Side-chain substitutions in a minibinder against HtxG

Our target was HtxG, a putative C-P lyase subunit from Stutzerimonas stutzeri.

Target sequence: MMNETGMAAAPAEAAWRIWQAPRQQTAFRQLMTAFSYPGRVVPLADGAESALLLVLTTLVDSACALADPLHALSSDDLRRLGVRSASVEAAEFVLADGNRLLEATPRLGSLENPEQGATVVMRVSRFGEGPHLRLTGPGIQHEQVLQVSGIDPGWWKQRSEWNAHFPLGVDLILVSGHEVAVLPRTTHINLKGAH

Starting minibinder sequence: MTVEEFKEDFLDVLEDYVSEEEYEKFEAFLDLFEEVFEEILKNDPKQLLLFIKLFRPPKEVKGLFLKDPEKAKEFKKKLMEKIEKRLKEKEEKK

Predicted starting complex, target first:
């Protein structure tokens, strides 16, 4: 069985670690710290673990609604997560792929409840390759550069539109292999002159 | 705002939703994140709201929140409001 990350089947013991609370607690600490350092690449997972699955097992459970419009997850993984399936417009978490734009608008929240904006978990090709994104905003002293490949440039236009009316918007978690980088809605991405 | 103030606010709101035994388990849970809270408060205090949004309760009390997700949402909303108020007060006192 091939999992969604494209990784070969791991030994049974290693494959199940991400489904256990202690591993998820460690990953949660890393993720929360990462949101305070936007654009820093974090080696969240290791060994046979998939960062994509680890993010999901850490943040999502049966109380959450998840959209997976590209069918990135296997039916076994969906069953193990126990999430409710929902449309992109209704879900608390949206799985995405950087090479495919979303055809619908995720939840942006409201002025009274901006926390209801979706968290978008987006697969990318590789950190350390491709275009350079220049980031500013809270948690960034001067400028943070994030180099990442596998993202259609239209994503940055979509994100800018979704986050245009702060505090509304979405938070973005980029994942590749063992690594993640986060782009909270408060992070500004300068696309011109980036490299 | 300090880590101690955040933990106190969290637990003050929490006590209306859990037993004394569950409260103690939540208190221990928060202790595991003290370094995370220090980093958040140092870099971007508003990310405490994201922690509240995304955290999952400790295993020992997780079933309580899953059995009544509306109570979990109510708790998180009340806590976010309390933390937002404290963050604004600290900005104004500057």
């Amino acid at each position: 069985m091939m999992n969604e990350t494209g990784m070969a089947a791991a030994p049974a013991e290693a494959a199940w670690r991400i489904w256990q609370a202690p591993r998820q607690q460690t990953a949660f600490r890393q993720l929360m710290t990462a949101f305070s350092y936007p654009g820093r690449v974090v080696p969240l997972a290791d060994g046979a673990e998939s960062a994509l699955l680890l993010v999901l097992t850490t943040l999502v459970d049966s109380a959450c609604a998840l959209a997976d419009p590209l069918h990135a997850l296997s039916s076994d993984d969906l069953r193990r997560l126990g999430v409710r399936s929902a449309s992109v417009e209704a879900a608390e978490f949206v799985l995405a792929d950087g090479n495919r734009l979303l055809e619908a608008t995720p939840r942006l929240g409201s002025l009274e409840n901006p926390e209801q904006g979706a968290t978008v978990v987006m697969r990318v090709s590789r950190f350390g390759e491709g275009p350079h994104l220049r980031l500013t905003g809270p948690g960034i002293q001067h400028e943070q550069v994030l180099q990442v490949s596998g993202i259609d440039p239209g994503w940055w236009k979509q994100r800018s539109e979704w986050n245009a009316h702060f505090p509304l918007g979405v938070d973005l978690i980029l994942v590749s292999g063992h690594e993640v980088a986060v782009l909270p809605r408060t992070t500004h991405i300068n696309l011109k002159g980036a490299h | 705002m300090t880590v101690e103030e955040f933990k106190e606010d969290f637990l003050d709101v929490l006590e209306d939703y859990v037993s004394e035994e569950e409260y103690e388990k939540f208190e221990a849970f928060l202790d595991l994140f003290e370094e995370v809270f220090e980093e958040i408060l140092k870099n971007d205090p508003k990310q405490l709201l994201l922690f509240i949004k995304l955290f999952r309760p400790p295993k020992e009390v997780k079933g309580l929140f899953l059995k009544d997700p509306e109570k979990a949402k109510e708790f998180k909303k009340k806590l976010m409001e309390k933390i937002e108020k404290r963050l604004k007060e600290k900005e104004e006192k500057k």

All structures and outcomes here were computed predictions, and none was measured.

1. N43→Y, applied to helix 2 of the binder, yielded a far looser predicted binder than the starting design, our first reference. The asparagine had rested against target Y37 and made a hydrogen bond to it, whereas with tyrosine the binder could not be placed reliably. We may infer that the large ring was a poor substitute for a compact polar group.

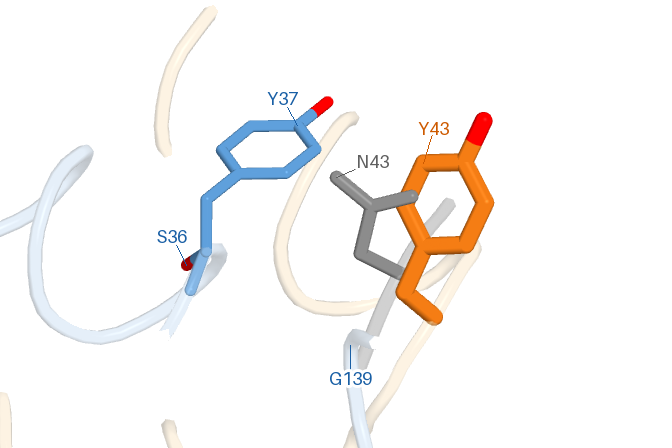
Binder N43→Y near target S36, Y37 and G139, with the old side chain in gray, the new one in orange and target residues in blue. These views use one predicted model apiece and draw its polar contacts as dashes; a bond that most other predictions lack is treated as absent in the text.

2. D44→W, in the loop after binder helix 2, was predicted to strongly disfavor complex formation. The aspartate had leaned on target P138, and the tryptophan variant had no dependable binding arrangement. Perhaps this turn could not accommodate so much bulk, or needed aspartate to hold its shape.

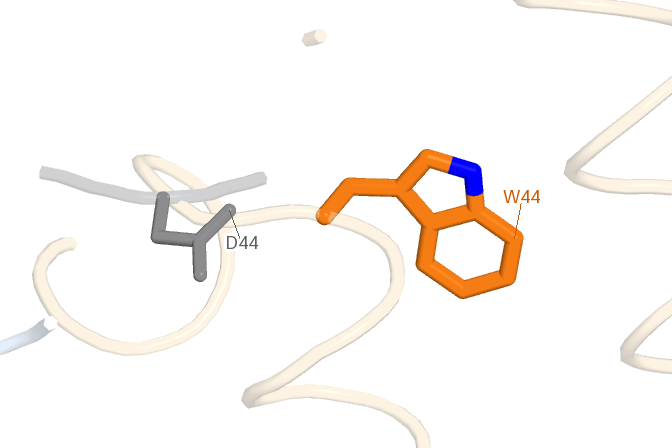
Binder D44→W, with the earlier binder superimposed on the new pose and no target residue near enough to draw.

3. Our model estimated that M80→L, in binder helix 5, diminished binding. Both side chains lay against target E115, so the local contact did not explain the decline. Farther away, binder K53 gained a salt bridge to target D171, while binder L54 lost touch with target F93. We kept methionine.

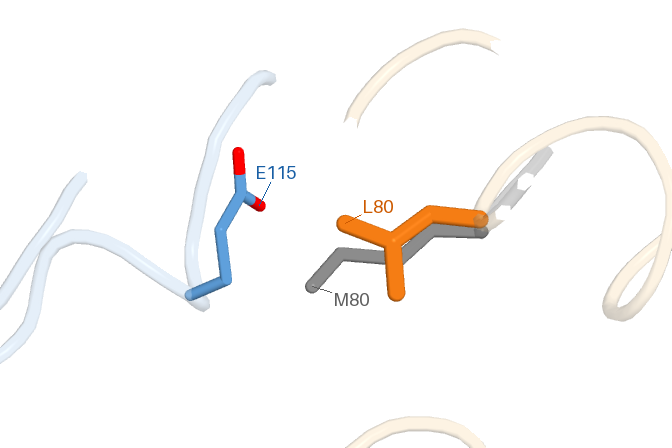
Binder M80→L beside target E115.

4. With K62→E, in binder helix 4, predicted affinity sank below the reference. The lysine had no lasting partner on the target, but the glutamate brought a negative charge close to target D61. Repulsion between the acids was a plausible cause, and new contacts from binder A28, F29 and L32 to target W19 evidently did not compensate.

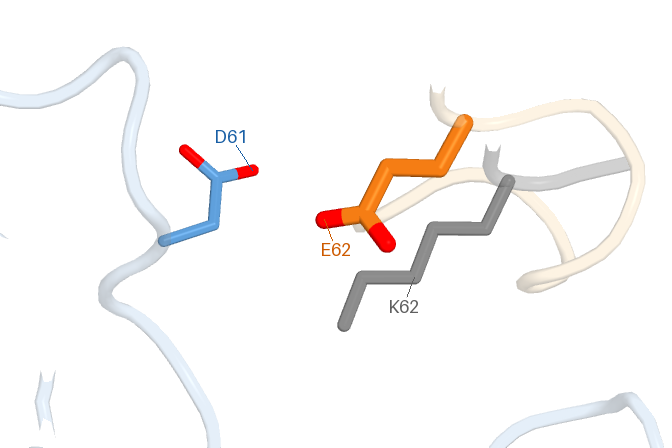
Binder K62→E beside target D61.

5. Modeling suggested that, upon N43→A, the binder lost affinity for the target. Alanine still sat against target Y37 and also met S36, but its methyl group could not reproduce the hydrogen bond to Y37. With both a larger and a smaller replacement faring worse, the position seemed to favor asparagine's combination of modest size and hydrogen bonding.

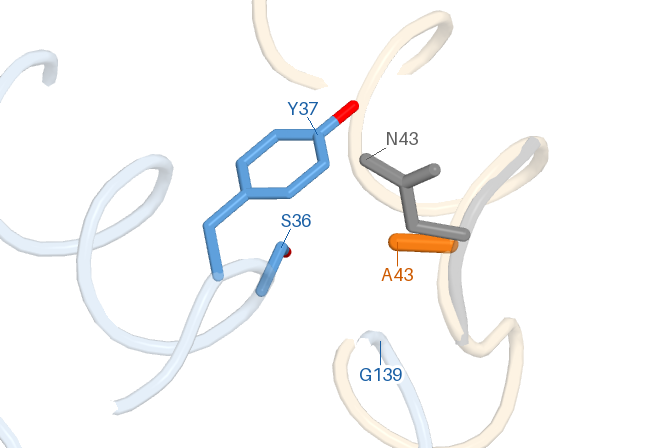
Binder N43→A with target S36, Y37 and G139.

6. As a result of M80→T in the binder, predicted affinity was lost relative to the reference. The short threonine no longer reached target E115, and binder K53 gave up its hydrogen bond to that residue's backbone, although salt bridges formed elsewhere. Taken with step 3, this suggested that methionine's long, flexible chain fitted here better than a branched one.

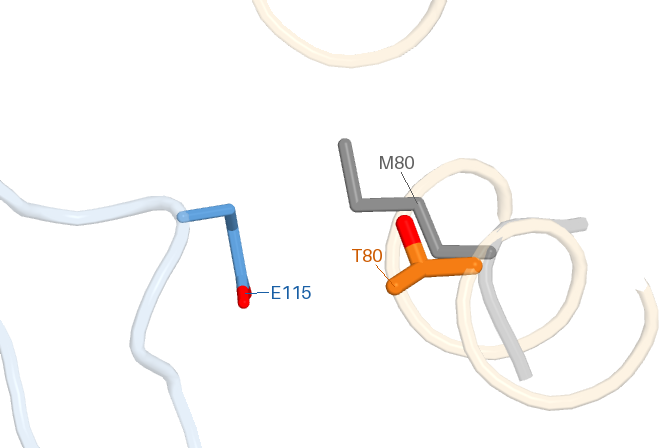
Binder M80→T beside target E115.

7. E39→H, applied to binder helix 2, yielded a much looser binder in the prediction. Glutamate had formed a hydrogen bond with target Y37, and with histidine no trustworthy complex emerged. A carboxylate is a good acceptor for a tyrosine hydroxyl, and the histidine ring may have been unable to match its geometry. The starting design remained our reference.

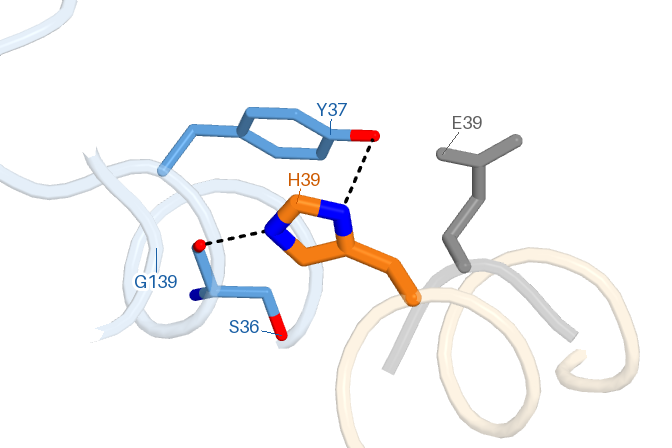
Binder E39→H with target S36, Y37 and G139.

8. L32→E, also in binder helix 2, was predicted to slightly favor complex formation. Leucine had only grazed target Q25 and R29. Glutamate formed a salt bridge with R29 and also hydrogen-bonded to it through its own backbone, while neighboring binder F33 came against target Q25. An acid presumably suited this polar, positively charged patch better than a hydrocarbon did. This variant became the reference.

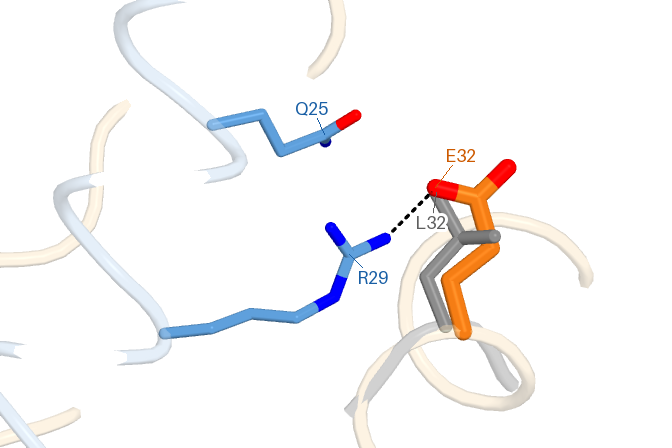
Binder L32→E with target Q25 and R29.

9. Our model estimated that F51→R, in binder helix 3, sharply diminished binding. The phenylalanine had nestled against target F28 and M32, and the arginine variant could not be docked with any certainty. The likely lesson was that a charged group is costly to bury against aromatic and methionine side chains.

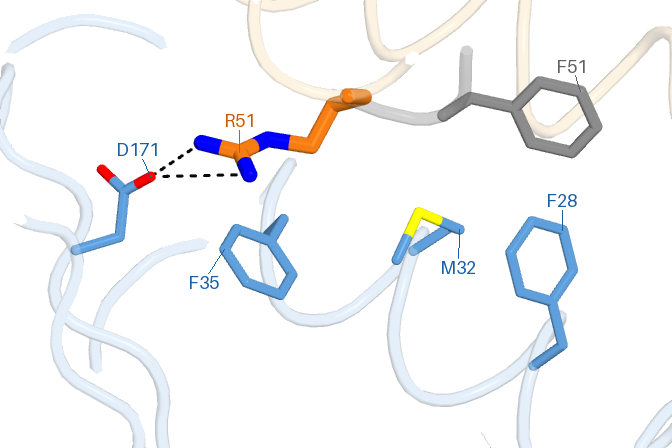
Binder F51→R with target F28, M32, F35 and D171.

10. With L66→T, in binder helix 4, predicted affinity stayed about level with the reference. Leucine had merely brushed target D61 and S62, and threonine made no persistent contact. There was apparently little to lose at this edge of the interface, and the substitution was not carried forward.

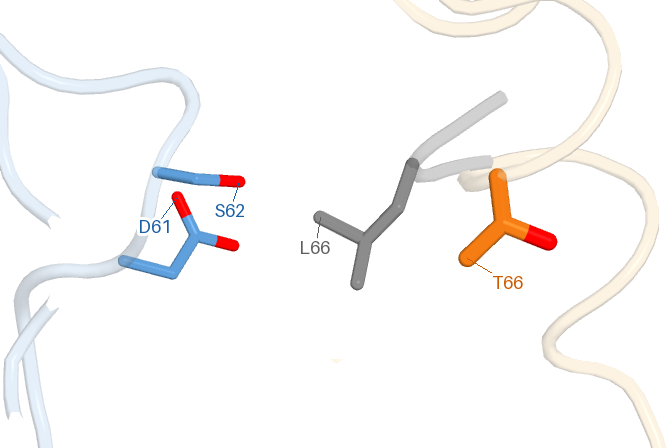
Binder L66→T with target D61 and S62.

11. Modeling suggested that, upon L54→I in helix 3, the binder lost a great deal of affinity. Leucine had sat among target F28, M32, L59 and F93. Isoleucine kept most of these neighbors but exchanged F93 for F35, and binder E32 lost its backbone hydrogen bond to target R29. Branching closer to the backbone may have spoiled the fit in this hydrophobic pocket, though the contacts alone hardly explained so large a drop. Leucine stayed.

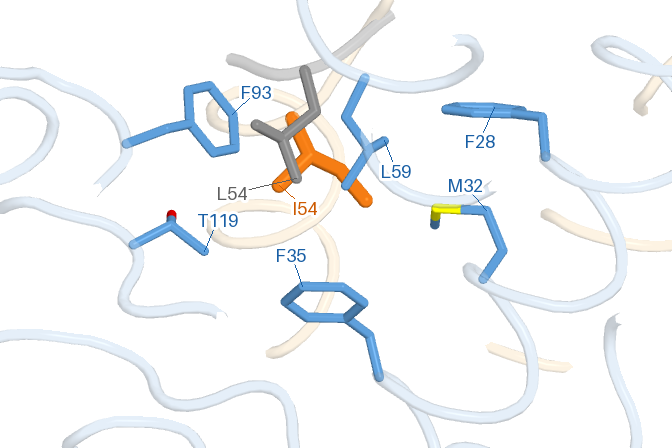
Binder L54→I among target F28, M32, F35, L59, F93 and T119.

12. As a result of R56→K, in the loop after binder helix 3, predicted affinity was gained. In the reference, arginine had donated hydrogen bonds to the backbone of target T57 and T58, and lysine kept only the bond to T58. The contacts therefore did not account for the gain, although a slimmer cation may have settled more easily along this stretch. The new reference carried both E32 and K56.

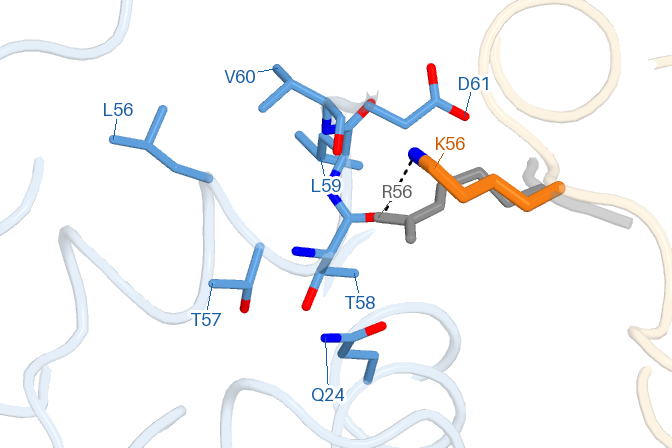
Binder R56→K with target Q24 and the stretch from L56 to D61.

13. F33→M, applied to binder helix 2, yielded a looser predicted binder. Methionine touched target F28 and R29 just as phenylalanine had, but next door, binder E32 lost its hydrogen bond to target Q25 and its salt bridge with R29. The rigid ring may have helped to position those partners in a way that a flexible chain could not.

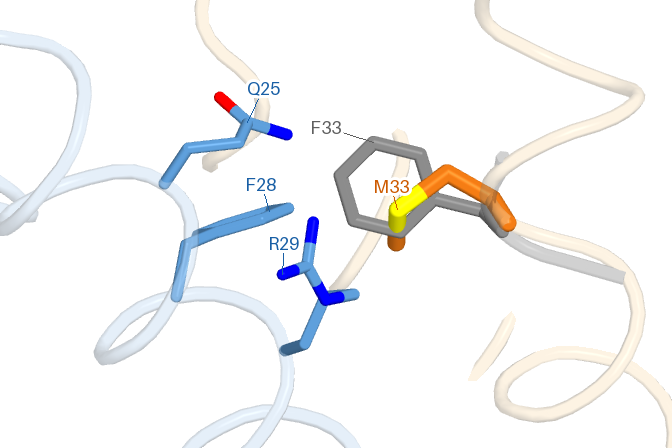
Binder F33→M with target Q25, F28 and R29.

14. I40→L, farther along binder helix 2, was expected to disfavor complex formation. Isoleucine had only skimmed target M32 and S36, whereas leucine pressed against M32. Meanwhile, binder N43, D44 and Q47 lost contacts with target G139, S36 and F35, respectively. Closer packing at one spot seemed to have come at the expense of the neighboring turn.

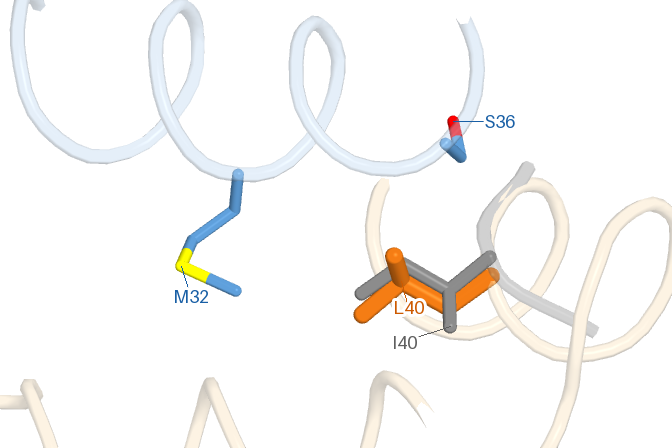
Binder I40→L with target M32 and S36.

15. Our model estimated that K59→L, in the loop before binder helix 4, diminished binding. Lysine had made no regular contact, while leucine reached target A21. However, binder L54 parted from target F93, and binder D44 from target S36. The new peripheral contact may have shifted the binder away from a better fit, and the reference stood.

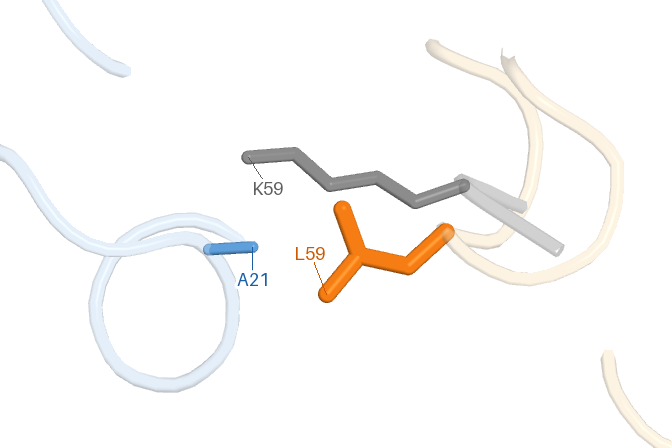
Binder K59→L beside target A21.

16. With L50→Y, in binder helix 3, predicted affinity rose above the reference. Leucine had lain against target F35. Tyrosine preserved that contact, extended to target D171 and P184, and formed a hydrogen bond with D171. It probably suited a boundary between nonpolar and polar surface, offering a ring to one and a hydroxyl to the other. We kept this substitution.

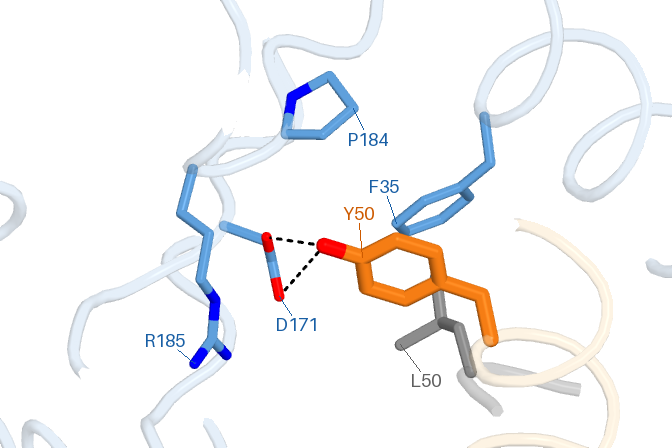
Binder L50→Y with target F35, D171, P184 and R185.

The best design overall thus combined L32→E, L50→Y and R56→K. It ranked far above the start, and its interface was predicted with confidence.

Final minibinder sequence: MTVEEFKEDFLDVLEDYVSEEEYEKFEAFLDEFEEVFEEILKNDPKQLLYFIKLFKPPKEVKGLFLKDPEKAKEFKKKLMEKIEKRLKEKEEKK

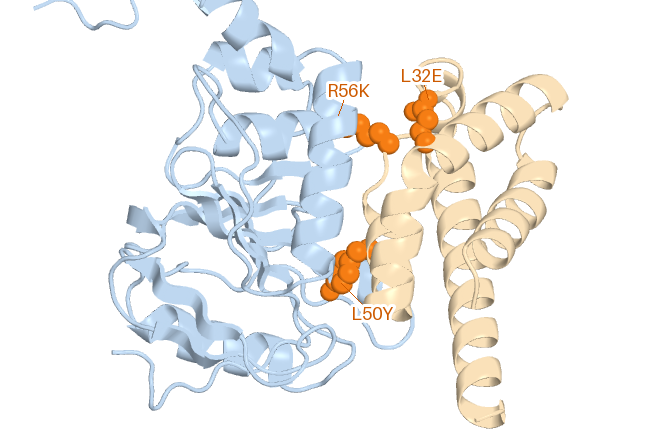
The whole final complex, with the target in pale blue, the binder in pale orange and the side chains changed by L32→E, L50→Y and R56→K as orange spheres.

So what did this target want from a binder? The predictions favored a hydrophobic center, with binder F33, F51 and L54 gathered around target F28, and the latter two also covering M32. Shape appeared to matter as well as hydrophobicity, since phenylalanine outperformed methionine at 33 and leucine far outperformed isoleucine at 54. Beside this center, they favored tyrosine at binder position 50, spanning target F35 and D171.

Around the rim, they favored binder E39 and N43 near target Y37, a small D44 in the turn, K56 along the backbone from target T57 to V60, and M80 against target E115. Glutamate at binder position 32, facing target Q25 and R29, was a slight advantage, although its salt bridge did not persist in the final model. They argued against a charge at binder position 51, bulky rings at 43 or 44, histidine at 39, and an acid at 62 near target D61. They also disfavored leucine at binder positions 40 and 59, where an added local contact came with weaker predicted binding.